# Fitting a nanobody to a sensor histidine kinase

How can one binder suit both an alanine-rich helical surface, which offers little to grip, and neighbouring strands bearing charged side chains? That is the problem at this site on a Burkholderiaceae sensor histidine kinase. All structures and binding changes here come from computation, not laboratory measurement.

Target: TPLAAVQIQAQLVARAKDDASRREAIADLQDGVSRATRLTEQLLALARAEPDGATMREPVDLQALLAECVAAHAPLAQRHDIDLGFEETRAASVVADVGALRVMFGNLLDNAVKYTPDGGRIDVSLTRDAAGRACVQIADSGPGIPADERERVFDRFYRDSSARARTDVSGSGLGLAIVKRVATQQGATVSLGDAAAGGLLVSVVFRDAEMPAPAPQPSESA

Starting nanobody: QVQLVESGGGSVQPGGSLRLSCVVSGYTLRRNYTGWFRQVPGKGLEWVSGIGVRSGNTYYADSVKGRFTISQDNAKNTVYLQMNSLKPEDTAMYYCAALISSPRRRRARFYWGKGTQVTVSS

In silico complex, binder last:
Amino acid sequence: TPLAAVQIQAQLVARAKDDASRREAIADLQDGVSRATRLTEQLLALARAEPDGATMREPVDLQALLAECVAAHAPLAQRHDIDLGFEETRAASVVADVGALRVMFGNLLDNAVKYTPDGGRIDVSLTRDAAGRACVQIADSGPGIPADERERVFDRFYRDSSARARTDVSGSGLGLAIVKRVATQQGATVSLGDAAAGGLLVSVVFRDAEMPAPAPQPSESA
Amino acid sequence: QVQLVESGGGSVQPGGSLRLSCVVSGYTLRRNYTGWFRQVPGKGLEWVSGIGVRSGNTYYADSVKGRFTISQDNAKNTVYLQMNSLKPEDTAMYYCAALISSPRRRRARFYWGKGTQVTVSS
């Protein structure tokens, strides 16, 4: 569909009657090419997350990785006056491909920024579920996803047709498909729910994680 | 109020080295993470490197891995970025930012410095 959109925009350029209409059509075409390029990059990322793909599994400090991912998205959040925070609760270590996890959390944070209105809020946290498994949560203050659409958002090329998303963080419809694929490859489950602030809650639960010993007492770090 | 002050920028020839410093000040605050970011004129901010304050773990963008080293002196509330083998594409305004929480809340958010210019040119 992104390629079909580029083809349609190219036809509009060819049919433009004046310079103003032509410039507008060219801008639309350039946007379409950018979307197609991004789609290609995401398809490659999805292919690398195949079940039989080679991965370099190692012990990963989830708290440190999450802080890194949050930091990588701080510039975009600041541009849109989004309050991006990270709740320091407990450290957790999992055996995983750190690069794959970075791609997964990056896509989740991209979506959170995309759907959170200017002036909104995004909360990232590391907790545990009832079984003691590491659970990463990303909650936003955006419009959320209706319960009857939560399974479909993991489909390849799914796009929300509403005007709820900001245009400078354009999605290809593959971000959550990549998240689902990587999570499965790395021994994790992704689920969607309602955030306390009214937006989307994304939970990633790692099946084999163990919670490490409590952090050193504050007097040791002063 | 929380303040982050960068220093150590300047001009250098390709292959040269610079060491950036970021001093964090403010009342009874806990830093969780300090990172370096850079902005080339006309482009967006990009993350460069980071260090976990308590863990000491260090992280690098692929473009600087092997050339840049981040370190910290927690007694001075200072984070350093040693930049070796500098290239013209490293030319940018460099900002430090830190995830900082208050003593009463575990939620941290970013505070930003004003930046220091690094220029690599022959």
């Amino acid at each position: 569909t992104p390629l079909a959109a580029v083809q349609i925009q190219a036809q509009l350029v060819a049919r433009a009657k004046d310079d103003a209409s032509r410039r507008e059509a060219i801008a639309d075409l350039q946007d379409g090419v950018s979307r197609a390029t991004r789609l290609t990059e995401q398809l490659l990322a999805l292919a690398r997350a195949e079940p039989d793909g080679a991965t370099m599994r190692e012990p990963v400090d989830l708290q440190a990785l999450l802080a890194e991912c949050v930091a990588a998205h701080a510039p975009l959040a600041q541009r849109h006056d989004i309050d991006l925070g990270f709740e320091e609760t407990r450290a957790a270590s999992v055996v995983a491909d750190v690069g794959a996890l970075r791609v997964m959390f990056g896509n989740l944070l991209d979506n959170a920024v995309k759907y959170t209105p200017d002036g909104g809020r995004i909360d990232v946290s590391l907790t545990r579920d009832a079984a003691g498994r590491a659970c990463v949560q990303i909650a936003d203050s955006g419009p959320g996803i209706p319960a009857d659409e939560r399974e479909r958002v993991f489909d390849r090329f799914y796009r929300d047709s509403s005007a709820r998303a900001r245009t400078d963080v354009s999605g290809s419809g593959l971000g959550l498909a990549i998240v689902k694929r990587v999570a499965t490859q790395q021994g994790a489950t992704v689920s969607l729910g309602d955030a306390a602030a009214g937006g989307l809650l994304v939970s990633v639960v790692f099946r084999d994680a163990e919670m490490p010993a409590p952090a050193p007492q504050p007097s040791e770090s002063a | 109020q929380v303040q982050l002050v960068e220093s150590g920028g300047g001009s250098v020839q390709p292959g040269g080295s610079l060491r950036l410093s970021c001093v964090v000040s403010g009342y009874t605050l806990r830093r969780n993470y300090t990172g370096w970011f850079r902005q080339v004129p006309g482009k967006g901010l990009e993350w460069v490197s980071g260090i976990g304050v308590r863990s000491g773990n260090t992280y690098y963008a692929d473009s600087v891995k092997g050339r840049f080293t981040i370190s910290q002196d927690n007694a001075k509330n200072t984070v350093y970025l040693q930049m070796n083998s500098l290239k013209p594409e490293d030319t940018a305004m460099y900002y430090c930012a830190a995830l900082i929480s208050s003593p009463r809340r575990r939620r941290a958010r970013f505070y930003w410095g004003k930046g220091t210019q690094v220029t690599v040119s022959s």

Numbering is sequential along each chain, not by an antibody scheme. Every substitution is made in the running best nanobody, whose binding loops are CDR1, CDR2 and CDR3.

## Tyrosine in place of Arg107, leucine in place of Arg109

Problem: What happens when CDR3 trades two positive charges for neutral side chains?

Solution: A large predicted loss follows. Binder Arg107 forms salt bridges with target Asp83 and Asp123 and hydrogen bonds to the backbone of Asp83 and Ile122, while binder Arg109 only grazes the target. The mutant has no reliable pose, but those contacts make position 107 the likelier cause.

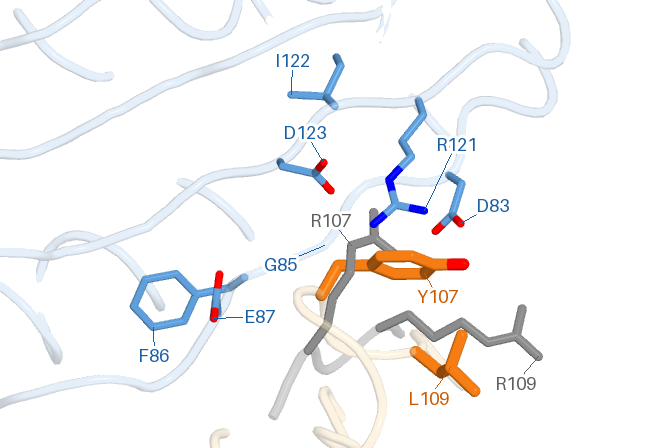
Tyrosine and leucine (orange) in place of Arg107 and Arg109 (gray), overlaid on the earlier pose by target Asp83 and Asp123 (blue). Here and below, any dashes link polar atoms that lie close in one sampled model; the text goes by what most predictions agree on, which may be fewer bonds.

## Phenylalanine in place of Asn32, glycine in place of Tyr33

Problem: What if CDR1's aromatic ring moves one position earlier?

Solution: This is predicted to destabilize the complex. Binder Tyr33 rests against target Ala67 and Ala71, whereas binder Asn32 hardly reaches target Glu88. Glycine probably forfeits that packing, though the mutant's placement is uncertain and neither substitution is tested alone.

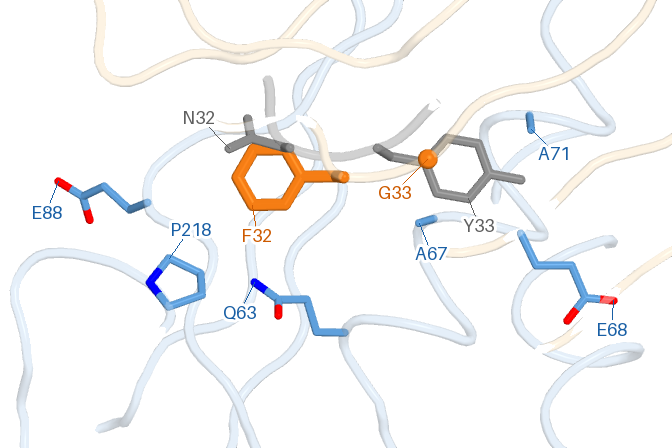
Phenylalanine and glycine in place of Asn32 and Tyr33, with target Ala67, Ala71 and Glu88.

## Phenylalanine in place of Tyr59

Problem: How does removing a CDR2 hydroxyl affect the complex?

Solution: The result is a predicted loss. Binder Tyr59 lies against target Ala64 and Glu68. Its hydroxyl may suit that partly polar setting, but with no hydrogen bond to the target identified and no dependable mutant pose, the contacts leave this unexplained.

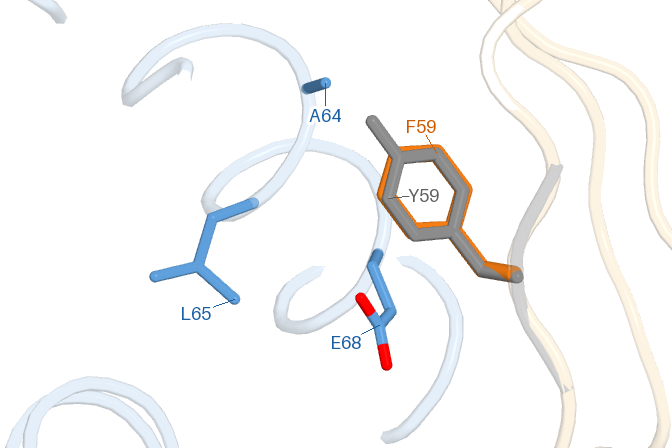
Phenylalanine in place of Tyr59, overlaid on the earlier pose by target Ala64 and Glu68.

## Tyrosine in place of Arg107

Problem: What does this CDR3 substitution do alone?

Solution: It brings a large predicted loss, even with binder Arg109 intact. The mutant cannot be placed confidently. Neutral tyrosine cannot reproduce arginine's salt bridges to target Asp83 and Asp123, suggesting that this acidic patch needs a positive hydrogen-bond donor.

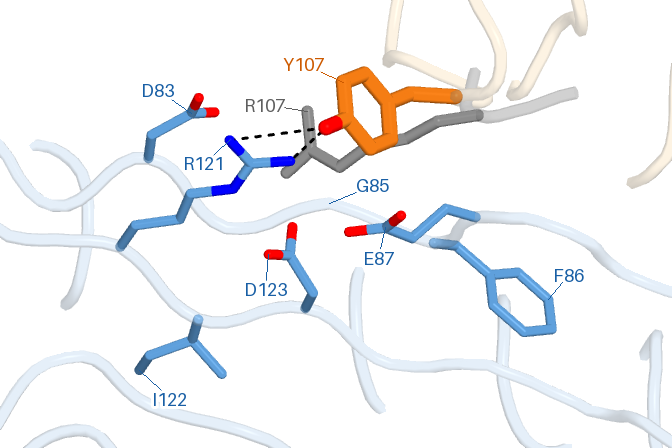
Tyrosine in place of Arg107, with target Asp83, Ile122 and Asp123.

## Phenylalanine in place of Tyr33, asparagine in place of Ala108

Problem: What if CDR1 sheds a hydroxyl while CDR3 acquires an amide?

Solution: The pair is predicted to destabilize the complex greatly. Binder Tyr33 covers target Ala67 and Ala71, and binder Ala108 hydrogen-bonds to target Phe86, backbone to backbone. Asparagine might crowd that pairing, but no clear pose emerges and either substitution could be responsible.

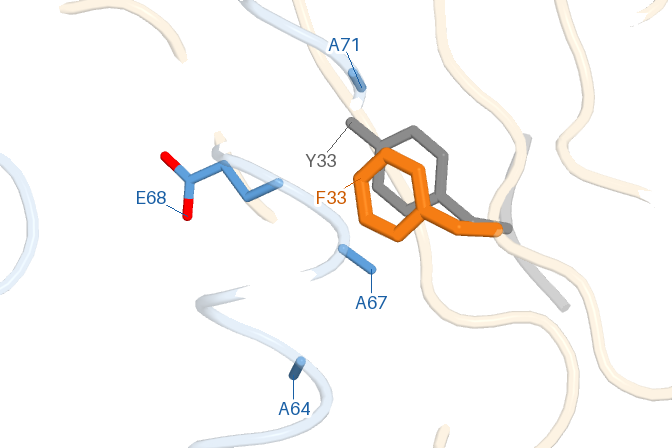
Phenylalanine in place of Tyr33, overlaid on the earlier pose by target Ala67 and Ala71.

## Phenylalanine in place of Tyr33, isoleucine in place of Phe110

Problem: How does the same CDR1 substitution fare with a branched side chain in CDR3?

Solution: The predicted loss is large. Binder Phe110 spreads over target Val70, Ala71 and Ala74, a shallow surface that a flat ring may cover better than isoleucine. The mutant's pose is unresolved, and position 33 may share the blame.

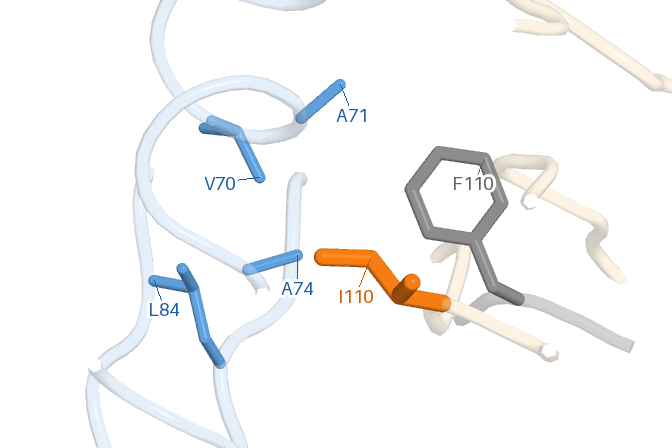
Isoleucine in place of Phe110, with target Val70, Ala71 and Ala74.

## Alanine in place of Thr34, serine in place of Gly52

Problem: What comes of exchanging small residues in CDR1 and CDR2?

Solution: A predicted loss leaves the starting nanobody as the running best. Neither original residue touches the target consistently, and the mutant lacks a trustworthy pose, so contacts offer no explanation.

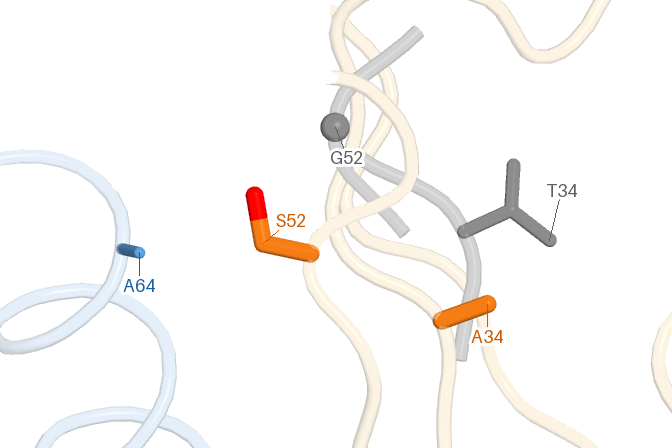
Alanine and serine in place of Thr34 and Gly52, with target Ala64.

## Isoleucine in place of Gly52, tyrosine in place of Arg54

Problem: What if CDR2 takes on hydrophobic bulk and swaps a charge for a ring?

Solution: This is predicted to stabilize the complex, and the mutant becomes the running best. Binder Ile52 meets target Ala64, where glycine made no lasting contact. Whereas binder Arg54 only brushed target Glu88 and Pro218, Tyr54 leans on target Gln63 and hydrogen-bonds to Asp61 and the Ala64 backbone.

Nearby packing rearranges, with binder Tyr33 leaving target Ala67 and binder Tyr59 leaving target Ala64. The new contacts plausibly outweigh these, though neither substitution can take sole credit.

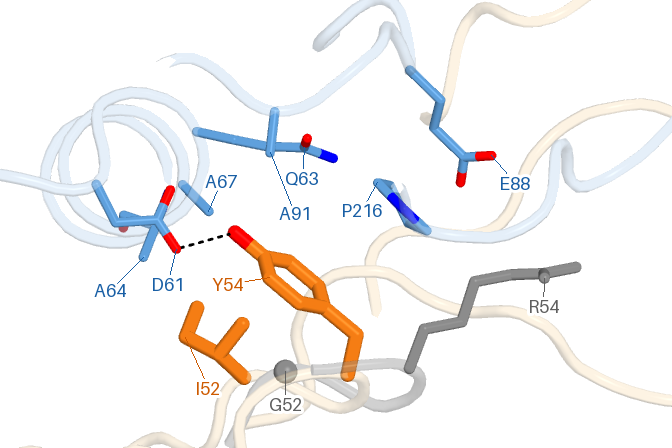
Isoleucine and tyrosine in place of Gly52 and Arg54, with target Asp61, Gln63 and Ala64.

## Leucine in place of both Ser102 and Phe110

Problem: How do two new leucines in CDR3 fare?

Solution: They produce a large predicted loss. Binder Leu110 keeps target Ala71 and Ala74 but misses Val70, and the pose shifts. Position 102 makes no stable contact either way. Together with the isoleucine mutant, this suggests that the ring at 110 matters, although neither mutant isolates it.

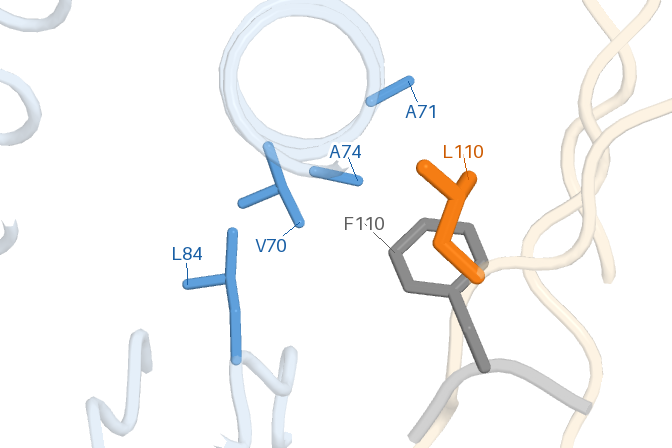
Leucine in place of Phe110, with target Val70, Ala71 and Ala74.

## Threonine in place of Arg106, glycine in place of Arg109

Problem: What if these CDR3 arginines become small and neutral?

Solution: The mutant is predicted to destabilize the complex severely. In the running best, binder Arg106 forms a salt bridge with target Glu87 and pairs with the Glu88 backbone, while binder Arg109 skims the strand. Lost attraction or glycine's flexibility could be responsible, but the new pose is uncertain.

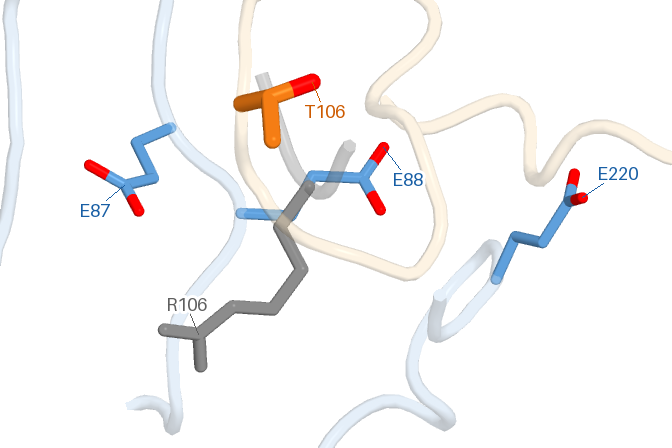
Threonine in place of Arg106, overlaid on the earlier pose by target Glu87 and Glu88.

## Serine in place of Arg106, glycine in place of Arg107

Problem: What follows from shortening adjacent CDR3 residues?

Solution: There is a large predicted loss, and the nanobody sits differently. Binder Ser106 hydrogen-bonds to target Glu87, replacing a salt bridge, while binder Gly107 scarcely touches the target. Losing the links to target Asp83 and Asp123 probably contributes, as with tyrosine at 107.

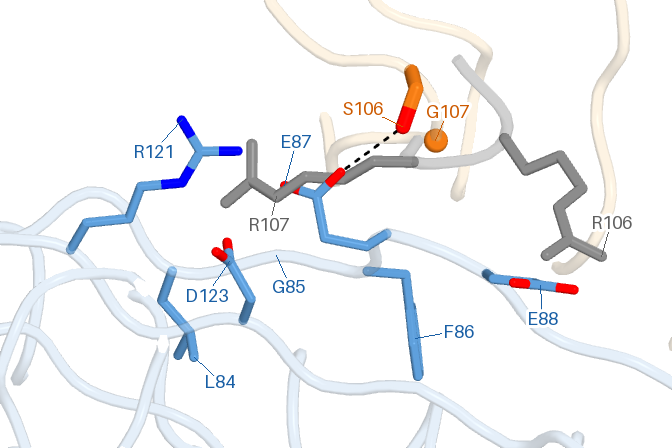
Serine and glycine in place of Arg106 and Arg107, with target Glu87 and Asp123.

## Tyrosine in place of Asn32

Problem: What does a phenol ring do at this CDR1 position?

Solution: It yields a predicted gain and joins the running best. Asparagine barely reached the target, but binder Tyr32 packs against target Gln63 and Phe86 and hydrogen-bonds to Thr89. Binder Arg107 also gains a salt bridge to target Glu87, while binder Arg106 loses its backbone bond to target Glu88.

Tyrosine seems to supply both reach and a polar tip. The earlier mutant with phenylalanine here lacked that tip and also gave up binder Tyr33.

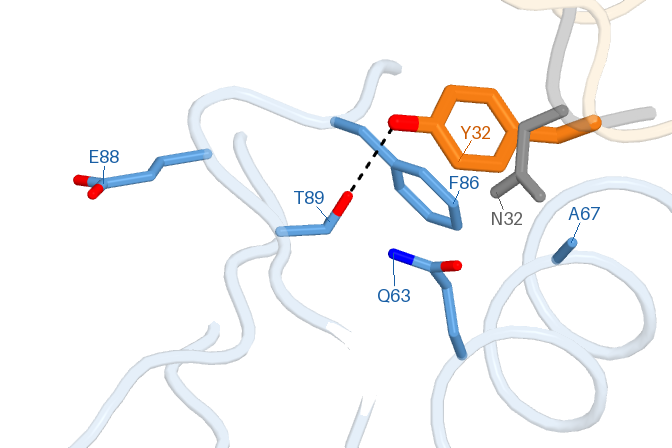
Tyrosine in place of Asn32, with target Gln63, Phe86 and Thr89.

## Phenylalanine in place of Tyr54, serine in place of Arg107

Problem: What if CDR2 drops a hydroxyl and CDR3 a charge?

Solution: A large loss is predicted, with no convincing pose. Phenylalanine lacks the hydroxyl suited to target Asp61, and serine cannot form salt bridges with target Asp83, Glu87 or Asp123. Both substitutions may contribute.

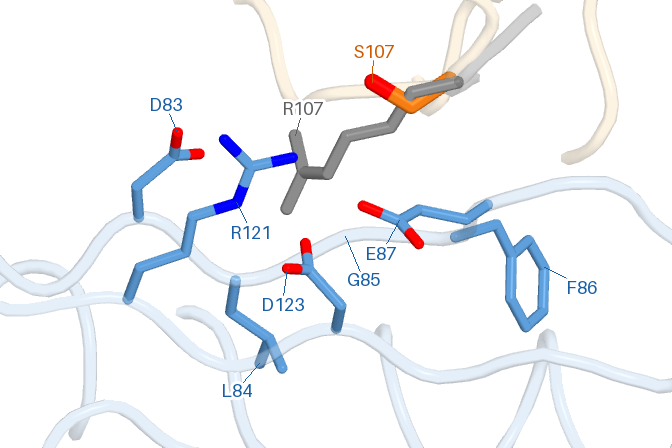
Serine in place of Arg107, with target Asp83, Glu87 and Asp123.

## Histidine in place of Tyr32

Problem: How does a smaller polar ring compare in CDR1?

Solution: Histidine is predicted to destabilize the complex. It only brushes target Gln63, giving up the Phe86 packing and Thr89 hydrogen bond, apparently for lack of reach. Binder Tyr54 also loses its bond to the backbone of target Ala64.

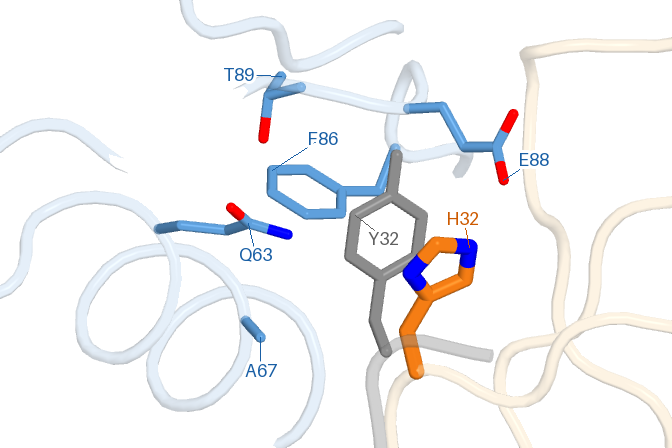
Histidine in place of Tyr32, with target Gln63, Phe86 and Thr89.

## Glycine in place of Leu29, leucine in place of Ile100

Problem: What comes of removing a CDR1 side chain and reshaping one in CDR3?

Solution: The outcome is a predicted loss. Binder Leu29 loses a marginal contact with target Ser219, and position 100 has no persistent contact before or after. The contacts explain little, though loop shape might be affected.

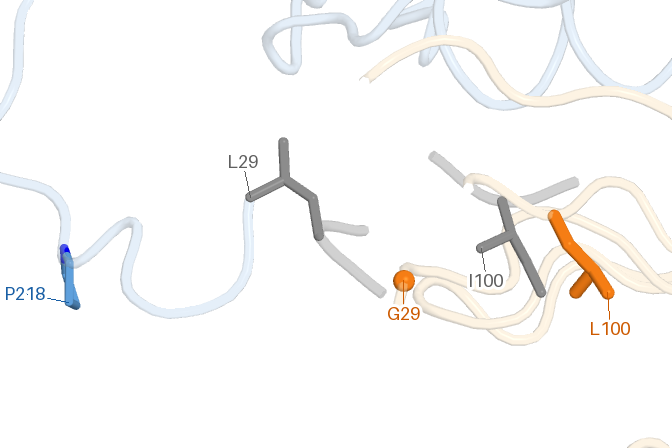
Glycine and leucine in place of Leu29 and Ile100, with target Pro218.

## Valine in place of Tyr54, leucine in place of Arg109

Problem: How do aliphatic side chains fare at these CDR2 and CDR3 positions?

Solution: They are predicted to destabilize the complex greatly. Binder Val54 loses tyrosine's hydrogen bonds to target Asp61 and Ala64 and its packing against Pro216. Binder Tyr32 also loses its bond to target Thr89. Position 109 stays peripheral, making valine the likelier cause.

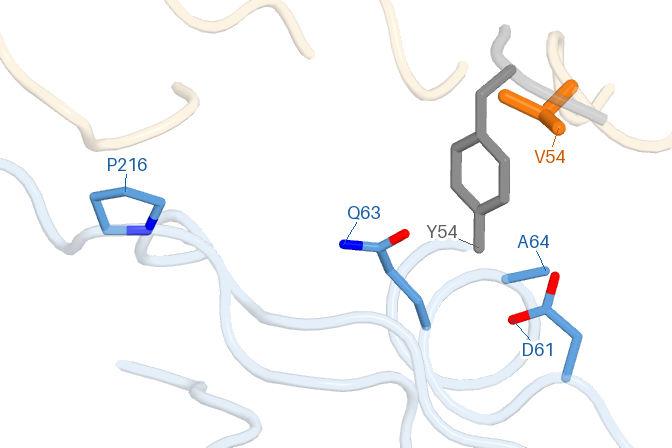
Valine in place of Tyr54, with target Asp61, Ala64 and Pro216.

## What this target wants from a binder

The overall best carries tyrosine in place of Asn32, isoleucine in place of Gly52 and tyrosine in place of Arg54, for a large predicted gain over the start and a confidently modelled interface.

Final nanobody: QVQLVESGGGSVQPGGSLRLSCVVSGYTLRRYYTGWFRQVPGKGLEWVSGIIVYSGNTYYADSVKGRFTISQDNAKNTVYLQMNSLKPEDTAMYYCAALISSPRRRRARFYWGKGTQVTVSS

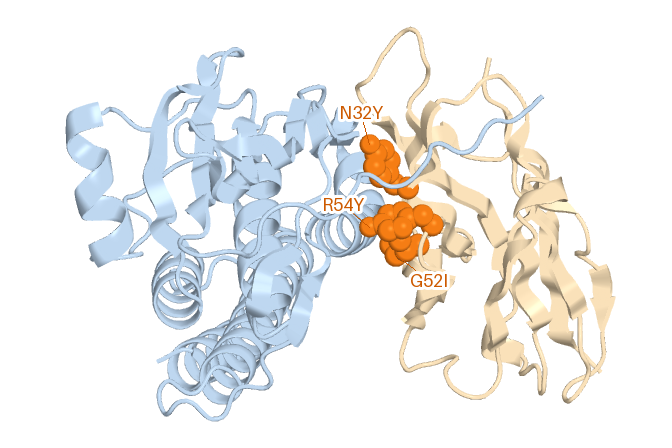
The final complex, with the target pale blue, the binder pale orange and the substituted side chains as orange spheres.

Along the target's strands, the predictions favor arginine at binder position 107, facing target Asp83, Glu87 and Asp123, and retain binder Ala108, paired with the backbone of target Phe86. Over the helix they favor broad hydrophobic side chains, notably binder Phe110, with Tyr33, Tyr59 and framework Phe37, Leu45 and Trp112 alongside. Where packing and hydrogen bonding are both available, they favor tyrosine: binder Tyr32 toward target Thr89, and binder Tyr54, accompanied by Ile52, toward target Asp61.

Single substitutions argue against tyrosine at 107, phenylalanine at 59 and histidine at 32. Paired substitutions argue, less directly, against removing the rings at 33, 54 and 110 or the charge at 106.